# Reading an antibody interface one substitution at a time

The target is UPF0145 protein SAMN04489866_10353 from Peptococcus.

Target sequence, which may be one domain of the protein: MLILTTPLPNGLDSDVAEVLGPVIGEAVVGMHLGKDITAGLRDIFGGRSASYEQELNAAYQDVIQEVEQRAEAMGADAVIGLDFSLTTMGTGSMLAVGACGTAVTLRKKEG

Starting antibody Fv, heavy-chain then light-chain, each numbered sequentially from 1: VH: EVQLVESGGGLVQPGGSLRLSCAASGYTDKYDYMNWVRQAPGKGLEWMGWIYISNGTTIYADSVKGRFTFSLDTSKSTAYLQMNSLRAEDTAVYYCARFKFFLGLAYWGQGTLVTVSS VL: DIQMTQSPSSLSASVGDRVTITCKASQNIYRRLAWYQQKPGKAPKALIYSASTLQSGVPYRFSGSGSGTDFTLTISSLQPEDFATYYCQQLYSELYTFGQGTKVEIK

Computed backbone of the complex, before any changes:
């Protein structure tokens, strides 16, 4: 399934046939970042804490896979306009990854 | 840790063809995109398009559409840029680049120089 | 196409200076903007994504702000390794256009 963070690109050989509705995915990462969640995220992205980076990356993949599975159940060919959010939860010991997009069907352009 | 290595750049005459390679190692994701970006000498960055790793769907910038083709060999973790009907204005360093979390191009190759000259 | 316009095209600054670079989109791109640093002969390096989120390994002296059409990259205290060209890029539309670049030179 095509997963896009943009509107459907005009350069594809397909158009939106039908808009099926919103699809949502969510995952929670049990990260304890102590006093500074921003510093923890930098450590993950800097490769200094490979385990935290792997957990965050896995959470993004889980969320996208959930979105894809829900869109497939609706009969979609693609998800467009997918948008991610990161939110601290609890006392700053958890991070929530969310995504919302629009499930659509596609039809091939005449040409 | 994603690493990207471009190869295949060189000197080519106008009207010629050249195929660039981008070998990827490390992390691979089916929802990811391989982007191609070029930079003419002394100029800014120009985004050329992407190829979707999962199914090979492509988007091209208008400046290269019709002359350039992206492709994949997933068994070798390698993306290709086929350039045809080359012009002097195609002289540039060519980069491949990948997203981190779909939010920005975090992984870049070192670039490969293509010179189109008589 | 979404056009990205950077200002200034170049600037001269001293170590320790506060440097501000702006990027303007021709239409609303929400927060779908990234910043890159490029040194001569090197590939670009990602600094910021989603307008304000620092990429891994990027020092805290770098910050990004803005949404909609107007965006800013700030270096709070310029260091010798920060002399480079900086690019913004919109990631909202299918043609992920770059700004023209801003060269930061040593005074």
């Amino acid at each position: 399934m095509l997963i896009l963070t943009t509107p459907l690109p005009n350069g594809l050989d397909s158009d939106v046939a039908e808009v099926l509705g919103p699809v949502i995915g969510e995952a929670v990462v049990g990260m304890h970042l102590g006093k500074d969640i921003t510093a923890g995220l930098r450590d993950i992205f800097g490769g200094r804490s490979a385990s935290y980076e792997q957990e965050l990356n896995a959470a993004y993949q889980d969320v996208i896979q959930e979105v894809e599975q829900r869109a497939e159940a609706m009969g979609a060919d693609a998800v467009i306009g997918l948008d991610f959010s990161l939110t601290t939860m609890g006392t700053g010991s958890m991070l929530a990854v969310g995504a919302c997009g629009t499930a659509v069907t596609l039809r091939k352009k005449e040409g | 840790e994603v690493q990207l290595v471009e190869s295949g750049g060189g000197l080519v005459q106008p009207g010629g063809s050249l195929r660039l390679s981008c070998a990827a190692s490390g992390y691979t994701d089916k929802y990811d995109y391989m982007n191609w970006v070029r930079q003419a000498p002394g100029k800014g960055l120009e985004w050329m398009g992407w190829i979707y790793i999962s199914n090979g769907t492509t988007i091209y910038a208008d400046s290269v559409k019709g002359r350039f083709t992206f492709s994949l060999d997933t068994s070798k973790s390698t993306a290709y840029l086929q350039m045809n009907s080359l012009r002097a204005e195609d002289t540039a360093v060519y980069y491949c680049a990948r997203f981190k979390f779909f939010l920005g191009l975090a992984y870049w190759g070192q670039g490969t120089l293509v010179t189109v000259s008589s | 196409d979404i056009q990205m316009t950077q200002s200034p095209s170049s600037l001269s600054a001293s170590v320790g200076d506060r440097v501000t670079i702006t990027c303007k989109a021709s239409q609303n791109i929400y927060r779908r903007l990234a910043w890159y640093q490029q040194k001569p002969g090197k590939a670009p390096k990602a600094l910021i994504y989603s307008a304000s989120t620092l990429q891994s390994g990027v020092p805290y002296r770098f910050s990004g702000s803005g949404s909609g059409t107007d965006f800013t990259l700030t270096i709070s205290s310029l260091q010798p390794e920060d002399f480079a060209t900086y690019y913004c890029q919109q990631l909202y539309s299918e043609l992920y256009t770059f700004g023209q670049g801003t060269k930061v030179e040593i005074k």

Every structure and binding outcome described here was computed by a structure prediction model, not measured in a laboratory.

## Substitutions at heavy-chain 58 and light-chain 32 and 92

Starting from the design above as the reference, what happens with serine in place of heavy-chain Thr58 (CDR-H2), leucine in place of light-chain Arg32 (CDR-L1) and phenylalanine in place of light-chain Tyr92 (CDR-L3)?

Prediction: predicted binding is much weaker, and the reference stays. In the reference, light-chain Arg32 forms a salt bridge with target Asp83, hydrogen-bonds to the backbone of target Thr5 and Leu82, and packs against Thr5. Thr58 and Tyr92 make only slight contact. The candidate has no reliable modelled pose, so its own contacts can't be read. Leucine has no charge to offer Asp83, which probably hurts, though three substitutions arrived together.

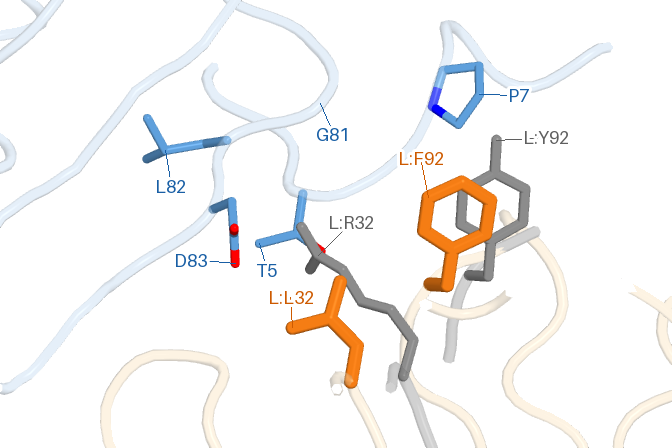
Light-chain leucine in place of Arg32 and phenylalanine in place of Tyr92, with old side chains gray, new ones orange, and target Thr5, Pro7, Gly81, Leu82 and Asp83 blue. Dashes in these pictures mark polar contacts in a single prediction; the description keeps to bonds found in a majority of the models.

## Substitutions at heavy-chain 29 and 54 and light-chain 32 and 93

Does the reference gain from tyrosine in place of heavy-chain Asp29 (CDR-H1), arginine in place of heavy-chain Ser54 (CDR-H2), alanine in place of light-chain Arg32 and threonine in place of light-chain Ser93 (CDR-L3)?

Prediction: predicted binding is much weaker, so nothing is carried forward. Asp29 hydrogen-bonds to target Gln61 in the reference, Ser54 has no steady contact, and Ser93 only brushes target Thr6. Again the model can't place the candidate with confidence. Alanine removes both the charge and most of the bulk of Arg32, a likely contributor that this mixture can't isolate.

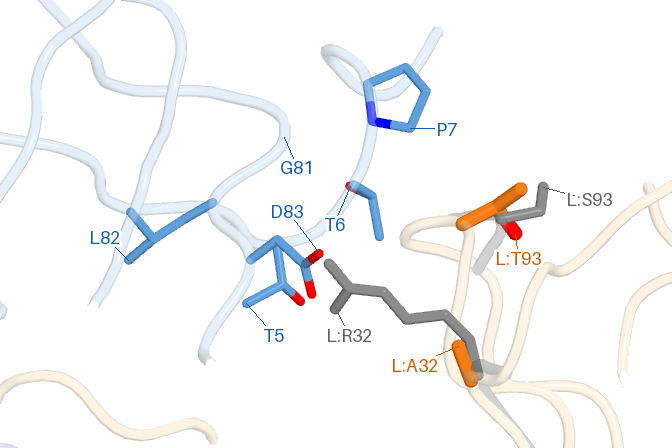
Light-chain alanine in place of Arg32 and threonine in place of Ser93, laid onto the earlier design's pose near target Thr5, Thr6, Pro7, Gly81, Leu82 and Asp83.

## Substitutions at heavy-chain 100 and 101 and light-chain 92

How does the reference respond to two neighboring CDR-H3 substitutions, arginine in place of heavy-chain Lys100 and tyrosine in place of heavy-chain Phe101, combined with threonine in place of light-chain Tyr92?

Prediction: predicted binding is weaker, and the reference is unchanged. Lys100 pairs with target Glu53 through a salt bridge, while Phe101 packs against target Asn57 and Tyr60. Arginine keeps the positive charge, so loss of charge can't be the explanation. Tyrosine's added hydroxyl may suit Phe101's packing site less well, but without a trustworthy pose the contacts don't settle which substitution matters.

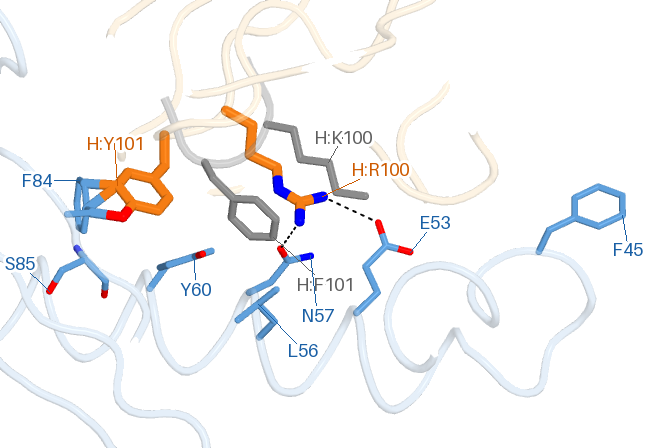
Heavy-chain arginine in place of Lys100 and tyrosine in place of Phe101, near target Phe45, Glu53, Leu56, Asn57, Tyr60, Phe84 and Ser85.

## Substitutions at heavy-chain 52, 99 and 100

What if the heavy-chain takes leucine in place of Tyr52 (CDR-H2), glutamine in place of Phe99 (CDR-H3) and glutamate in place of Lys100?

Prediction: predicted binding is much weaker, and the reference holds. Tyr52 hydrogen-bonds to the backbone of target Met1 and packs against target Leu2; Phe99 has no steady target contact. The modelled pose is too uncertain to show replacements. One plausible problem is charge: glutamate would put a negative side chain where Lys100 had paired with the negative Glu53. Leucine also can't hydrogen-bond through its side chain, and the two effects aren't separated.

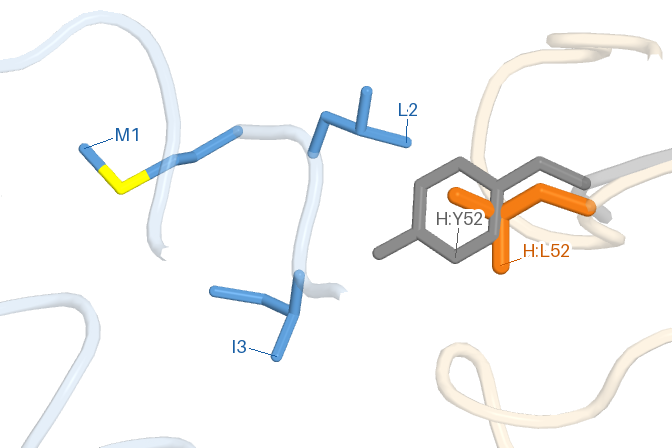
Heavy-chain leucine in place of Tyr52, laid onto the earlier design's pose near target Met1, Leu2 and Ile3.

## Substitutions at heavy-chain 29 and 103 and light-chain 53

Tyrosine in place of heavy-chain Asp29 returns in new company: asparagine in place of heavy-chain Leu103 (CDR-H3) and asparagine in place of light-chain Thr53 (CDR-L2). Does this set help?

Prediction: predicted binding is stronger, and all three substitutions enter the reference. Tyr29 packs against target Gln61, replacing the hydrogen bond Asp29 made there. Position 103 touches target Tyr60 only lightly before and after, and light-chain position 53 has no steady contact either way. Light-chain Arg32 loses its salt bridge with Asp83 and its backbone hydrogen bonds, gaining one to Thr5. The aromatic surface of Tyr29 may help, but the contacts don't fully explain the gain.

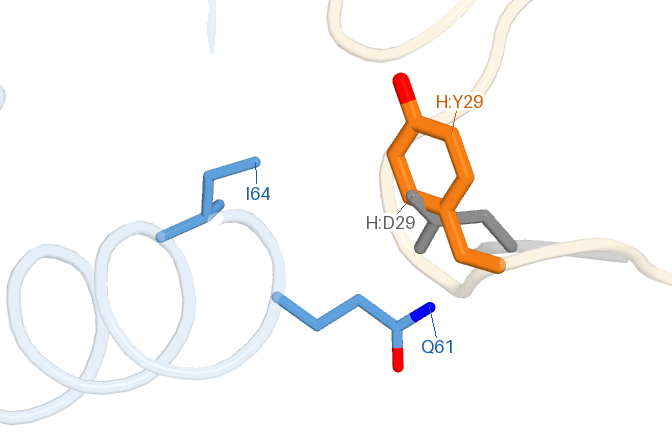
Heavy-chain tyrosine in place of Asp29, near target Gln61 and Ile64.

## Substitutions at heavy-chain 29 and 103 and light-chain 96

Can the new reference accept arginine in place of heavy-chain Tyr29, histidine in place of heavy-chain Asn103 and lysine in place of light-chain Tyr96 (CDR-L3)?

Prediction: predicted binding is much weaker, so the reference keeps its residues. Tyr29 packs against target Gln61, Asn103 lightly touches target Tyr60, and light-chain Tyr96 packs against target Thr6. No dependable pose emerges for the candidate. Arginine and lysine replace aromatic rings with charged, flexible chains, a reasonable suspicion for the loss, but the three changes can't be ranked.

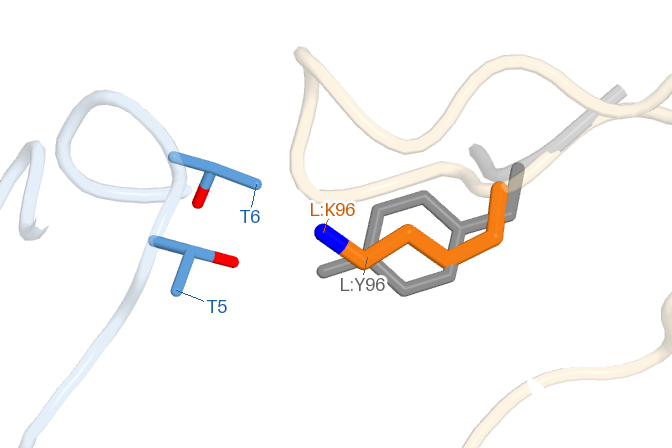
Light-chain lysine in place of Tyr96, laid onto the earlier design's pose near target Thr5 and Thr6.

## Heavy-chain glutamine in place of Tyr33

What does this single CDR-H1 substitution do to the reference?

Prediction: predicted binding is stronger, and Gln33 is carried forward. Tyr33 had hydrogen-bonded to the backbone of target Ile3 and packed against target Leu4; Gln33 only grazes Leu4. Neighboring heavy-chain Tyr52 takes over both roles, though it gives up its hydrogen bond to the Met1 backbone. Light-chain Arg32 also regains a hydrogen bond to the Leu82 backbone. The smaller glutamine may leave Tyr52 more room, which would make this a trade between neighbors.

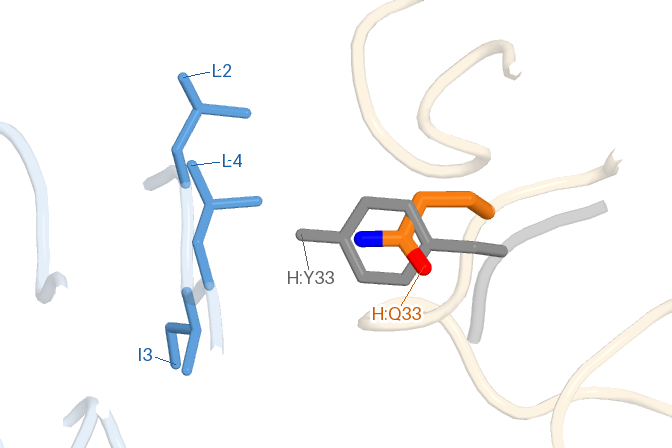
Heavy-chain glutamine in place of Tyr33, near target Leu2, Ile3 and Leu4.

## Heavy-chain isoleucine in place of Lys100

With nothing else altered, can a greasy side chain serve at this CDR-H3 position?

Prediction: predicted binding is weaker, and Lys100 remains in the reference. Its salt bridge with target Glu53 disappears, and Ile100 finds no steady contact of its own. Heavy-chain Phe102 gains packing on target Tyr60 but loses it on Thr5 and Ile64, while Tyr52 no longer packs against Leu4. Isoleucine is uncharged and can't answer Glu53, the likeliest reason for the loss.

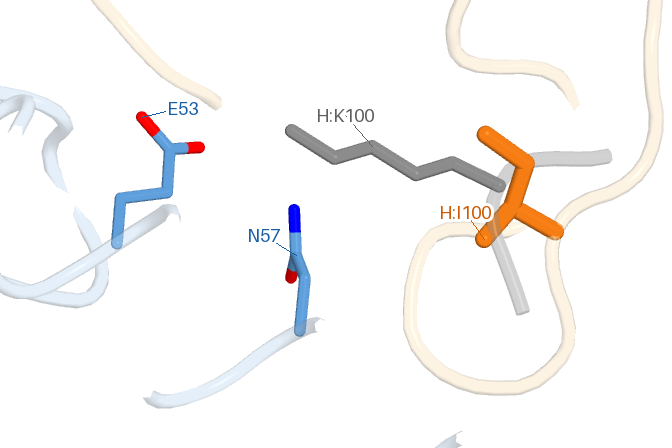
Heavy-chain isoleucine in place of Lys100, near target Glu53 and Asn57.

## Substitutions at heavy-chain 31 and 54 and light-chain 32 and 95

How does the reference fare with valine in place of heavy-chain Tyr31 (CDR-H1), glycine in place of heavy-chain Ser54, lysine in place of light-chain Arg32 and proline in place of light-chain Leu95 (CDR-L3)?

Prediction: predicted binding is stronger, and all four substitutions join the reference. Val31 still packs against target Ile3 and Ile64, but Tyr31's contacts with Glu68 go, as does the salt bridge from heavy-chain Lys30 to Glu68. Light-chain Lys32 keeps the salt bridge with Asp83. Tyr52 now hydrogen-bonds to the backbone of both Met1 and Ile3, and light-chain Glu94 gains a hydrogen bond to Thr6. Positions 54 and 95 have no steady contact before or after. Valine probably suits its hydrophobic neighbors, but credit belongs to the set.

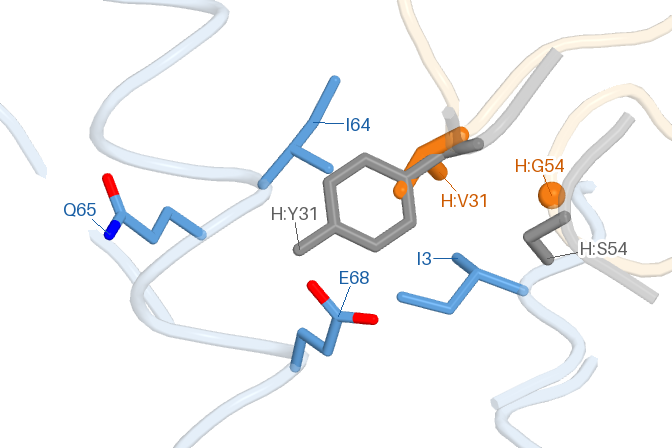
Heavy-chain valine in place of Tyr31 and glycine in place of Ser54, near target Ile3, Ile64, Gln65 and Glu68.

## Substitutions at heavy-chain 52 and light-chain 49, 54 and 92

Now the reference meets phenylalanine in place of heavy-chain Tyr52, arginine in place of light-chain Tyr49 (framework), tyrosine in place of light-chain Leu54 (CDR-L2) and tryptophan in place of light-chain Tyr92. Does it benefit?

Prediction: predicted binding is much weaker, and the reference stands. Tyr52 is the busy residue here, with hydrogen bonds to the backbone of target Met1 and Ile3 and packing on Leu2. The three light-chain residues make only light contact, with Tyr60, Phe45, and Thr6 and Pro7 respectively. The candidate's pose is unreliable. Phenylalanine lacks the hydroxyl of tyrosine, a probable cost, though this set alone can't prove it.

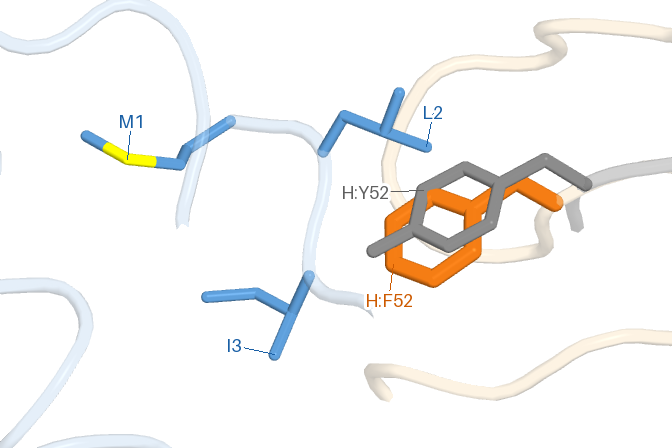
Heavy-chain phenylalanine in place of Tyr52, near target Met1, Leu2 and Ile3.

## Light-chain phenylalanine in place of Tyr92

Tested alone, does removing this CDR-L3 hydroxyl matter?

Prediction: predicted binding is about the same, and the reference keeps Tyr92. Either residue lightly touches target Thr6 and Pro7. The ring remains, and the hydroxyl had no recorded hydrogen bond to lose, which fits the flat result.

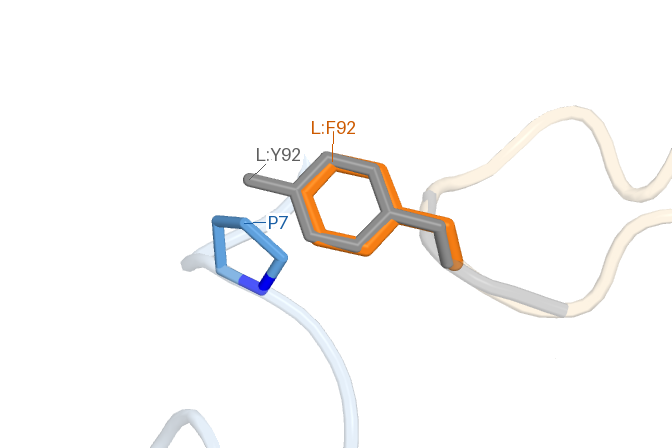
Light-chain phenylalanine in place of Tyr92, near target Pro7.

## Substitutions at heavy-chain 29, 31, 52 and 100

Can the reference absorb four heavy-chain substitutions: threonine in place of Tyr29, phenylalanine in place of Val31, leucine in place of Tyr52 and threonine in place of Lys100?

Prediction: predicted binding is weaker, and none is adopted. The binder shifts its pose. Thr29 hydrogen-bonds to target Gln61, and Phe31 spreads over Ile3, Ile64, Gln65 and Glu68. Against that, Leu52 loses the backbone hydrogen bonds to Met1 and Ile3, and Thr100 loses the salt bridge with Glu53. Those polar losses plausibly outweigh the added packing, but the shift blurs individual effects.

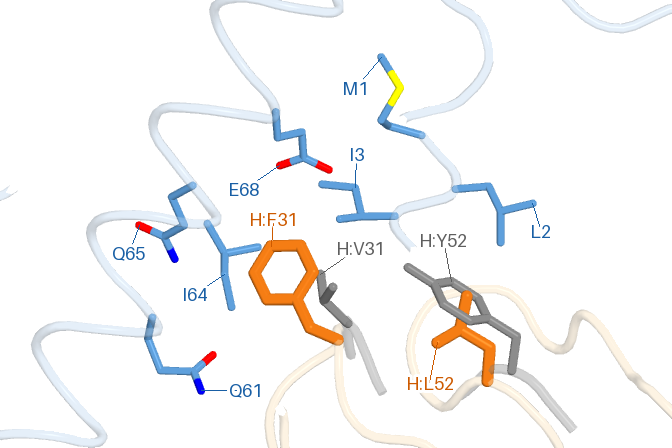
Heavy-chain phenylalanine in place of Val31 and leucine in place of Tyr52, near target Met1, Leu2, Ile3, Gln61, Ile64, Gln65 and Glu68.

## Heavy-chain tyrosine in place of Ile59

Would a larger, aromatic side chain work better at this CDR-H2 position?

Prediction: predicted binding is weaker, and Ile59 stays in the reference. Ile59 packs against target Pro9, Gly11 and Leu12; Tyr59 keeps the first two but loses Leu12. The compact, wholly nonpolar isoleucine probably fits this patch better than the bulkier, more polar tyrosine.

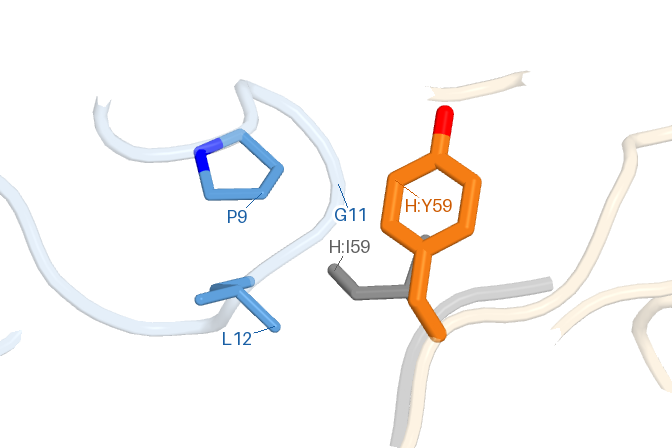
Heavy-chain tyrosine in place of Ile59, near target Pro9, Gly11 and Leu12.

## Heavy-chain phenylalanine in place of Tyr52

Tried without companions, what does this CDR-H2 substitution do?

Prediction: predicted binding is much weaker, and the reference retains Tyr52. The two residues differ only by a hydroxyl, and Tyr52 uses its side chain to hydrogen-bond to the backbone of target Met1 and Ile3. Phenylalanine can't make those bonds, the likely cause of the drop, although the model offers no confident pose to confirm what replaces them.

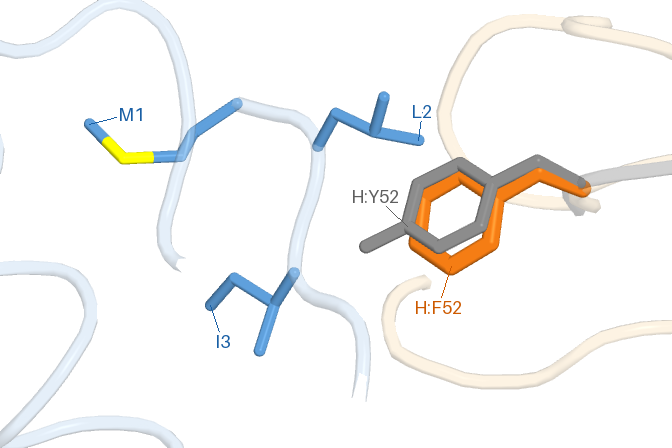
Heavy-chain phenylalanine in place of Tyr52, laid onto the earlier design's pose near target Met1, Leu2 and Ile3.

## Light-chain arginine in place of Ser93

Does a long, charged side chain add anything at this CDR-L3 position?

Prediction: predicted binding is about the same, so the reference keeps Ser93. Ser93 lightly touches target Thr6 and Pro7, whereas Arg93 packs against Pro7 and hydrogen-bonds to the backbone of Leu8. Meanwhile, heavy-chain Tyr27 loses its hydrogen bond to Gln61. The new contacts and the lost one may roughly cancel.

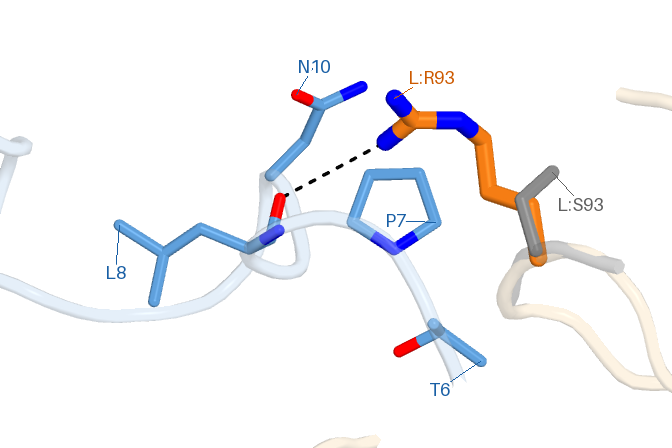
Light-chain arginine in place of Ser93, near target Thr6, Pro7, Leu8 and Asn10.

## The best design

The overall best is the reference that took in the substitutions at heavy-chain 31 and 54 and light-chain 32 and 95. Its predicted binding is much stronger than the starting design's.

Final sequence, heavy-chain then light-chain: VH: EVQLVESGGGLVQPGGSLRLSCAASGYTYKVDQMNWVRQAPGKGLEWMGWIYIGNGTTIYADSVKGRFTFSLDTSKSTAYLQMNSLRAEDTAVYYCARFKFFNGLAYWGQGTLVTVSS VL: DIQMTQSPSSLSASVGDRVTITCKASQNIYRKLAWYQQKPGKAPKALIYSASNLQSGVPYRFSGSGSGTDFTLTISSLQPEDFATYYCQQLYSEPYTFGQGTKVEIK

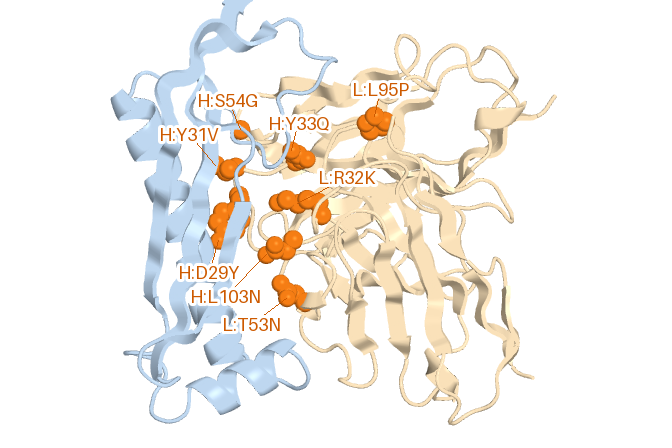
The whole final complex, with the target pale blue, the binder pale orange, and side chains that differ from the start shown as orange spheres.

## What this target wants from a binder

The predictions most clearly favor tyrosine at heavy-chain 52, where it hydrogen-bonds to the backbone of target Met1 and Ile3. Removing only its hydroxyl is costly, and both sets containing leucine there also do worse.

They favor lysine at heavy-chain 100, facing target Glu53. Isoleucine alone weakens predicted binding; arginine, glutamate and threonine fail only in mixed sets, so their own effects are less certain. At light-chain 32, a positive charge near target Asp83 looks useful: lysine appears in an improved set, while leucine and alanine appear in much weaker ones.

Hydrophobic side chains suit other spots. Isoleucine at heavy-chain 59 does better than tyrosine against Pro9, Gly11 and Leu12. Valine at heavy-chain 31 sits well against Ile3 and Ile64, and heavy-chain Phe101 and Phe102 supply aromatic packing, though none of these three is tested alone.

Glutamine at heavy-chain 33 is favored over tyrosine, a reminder that fewer direct contacts at one position can accompany better ones next door. Light-chain 92 and 93 look tolerant of the single substitutions tried.

What the predictions advise against is stripping the hydroxyl from heavy-chain Tyr52, removing the charge at heavy-chain 100, or putting bulk at heavy-chain 59. Charged replacements for the aromatic residues at heavy-chain 29 and light-chain 96 also look risky, but that warning rests on one combined set.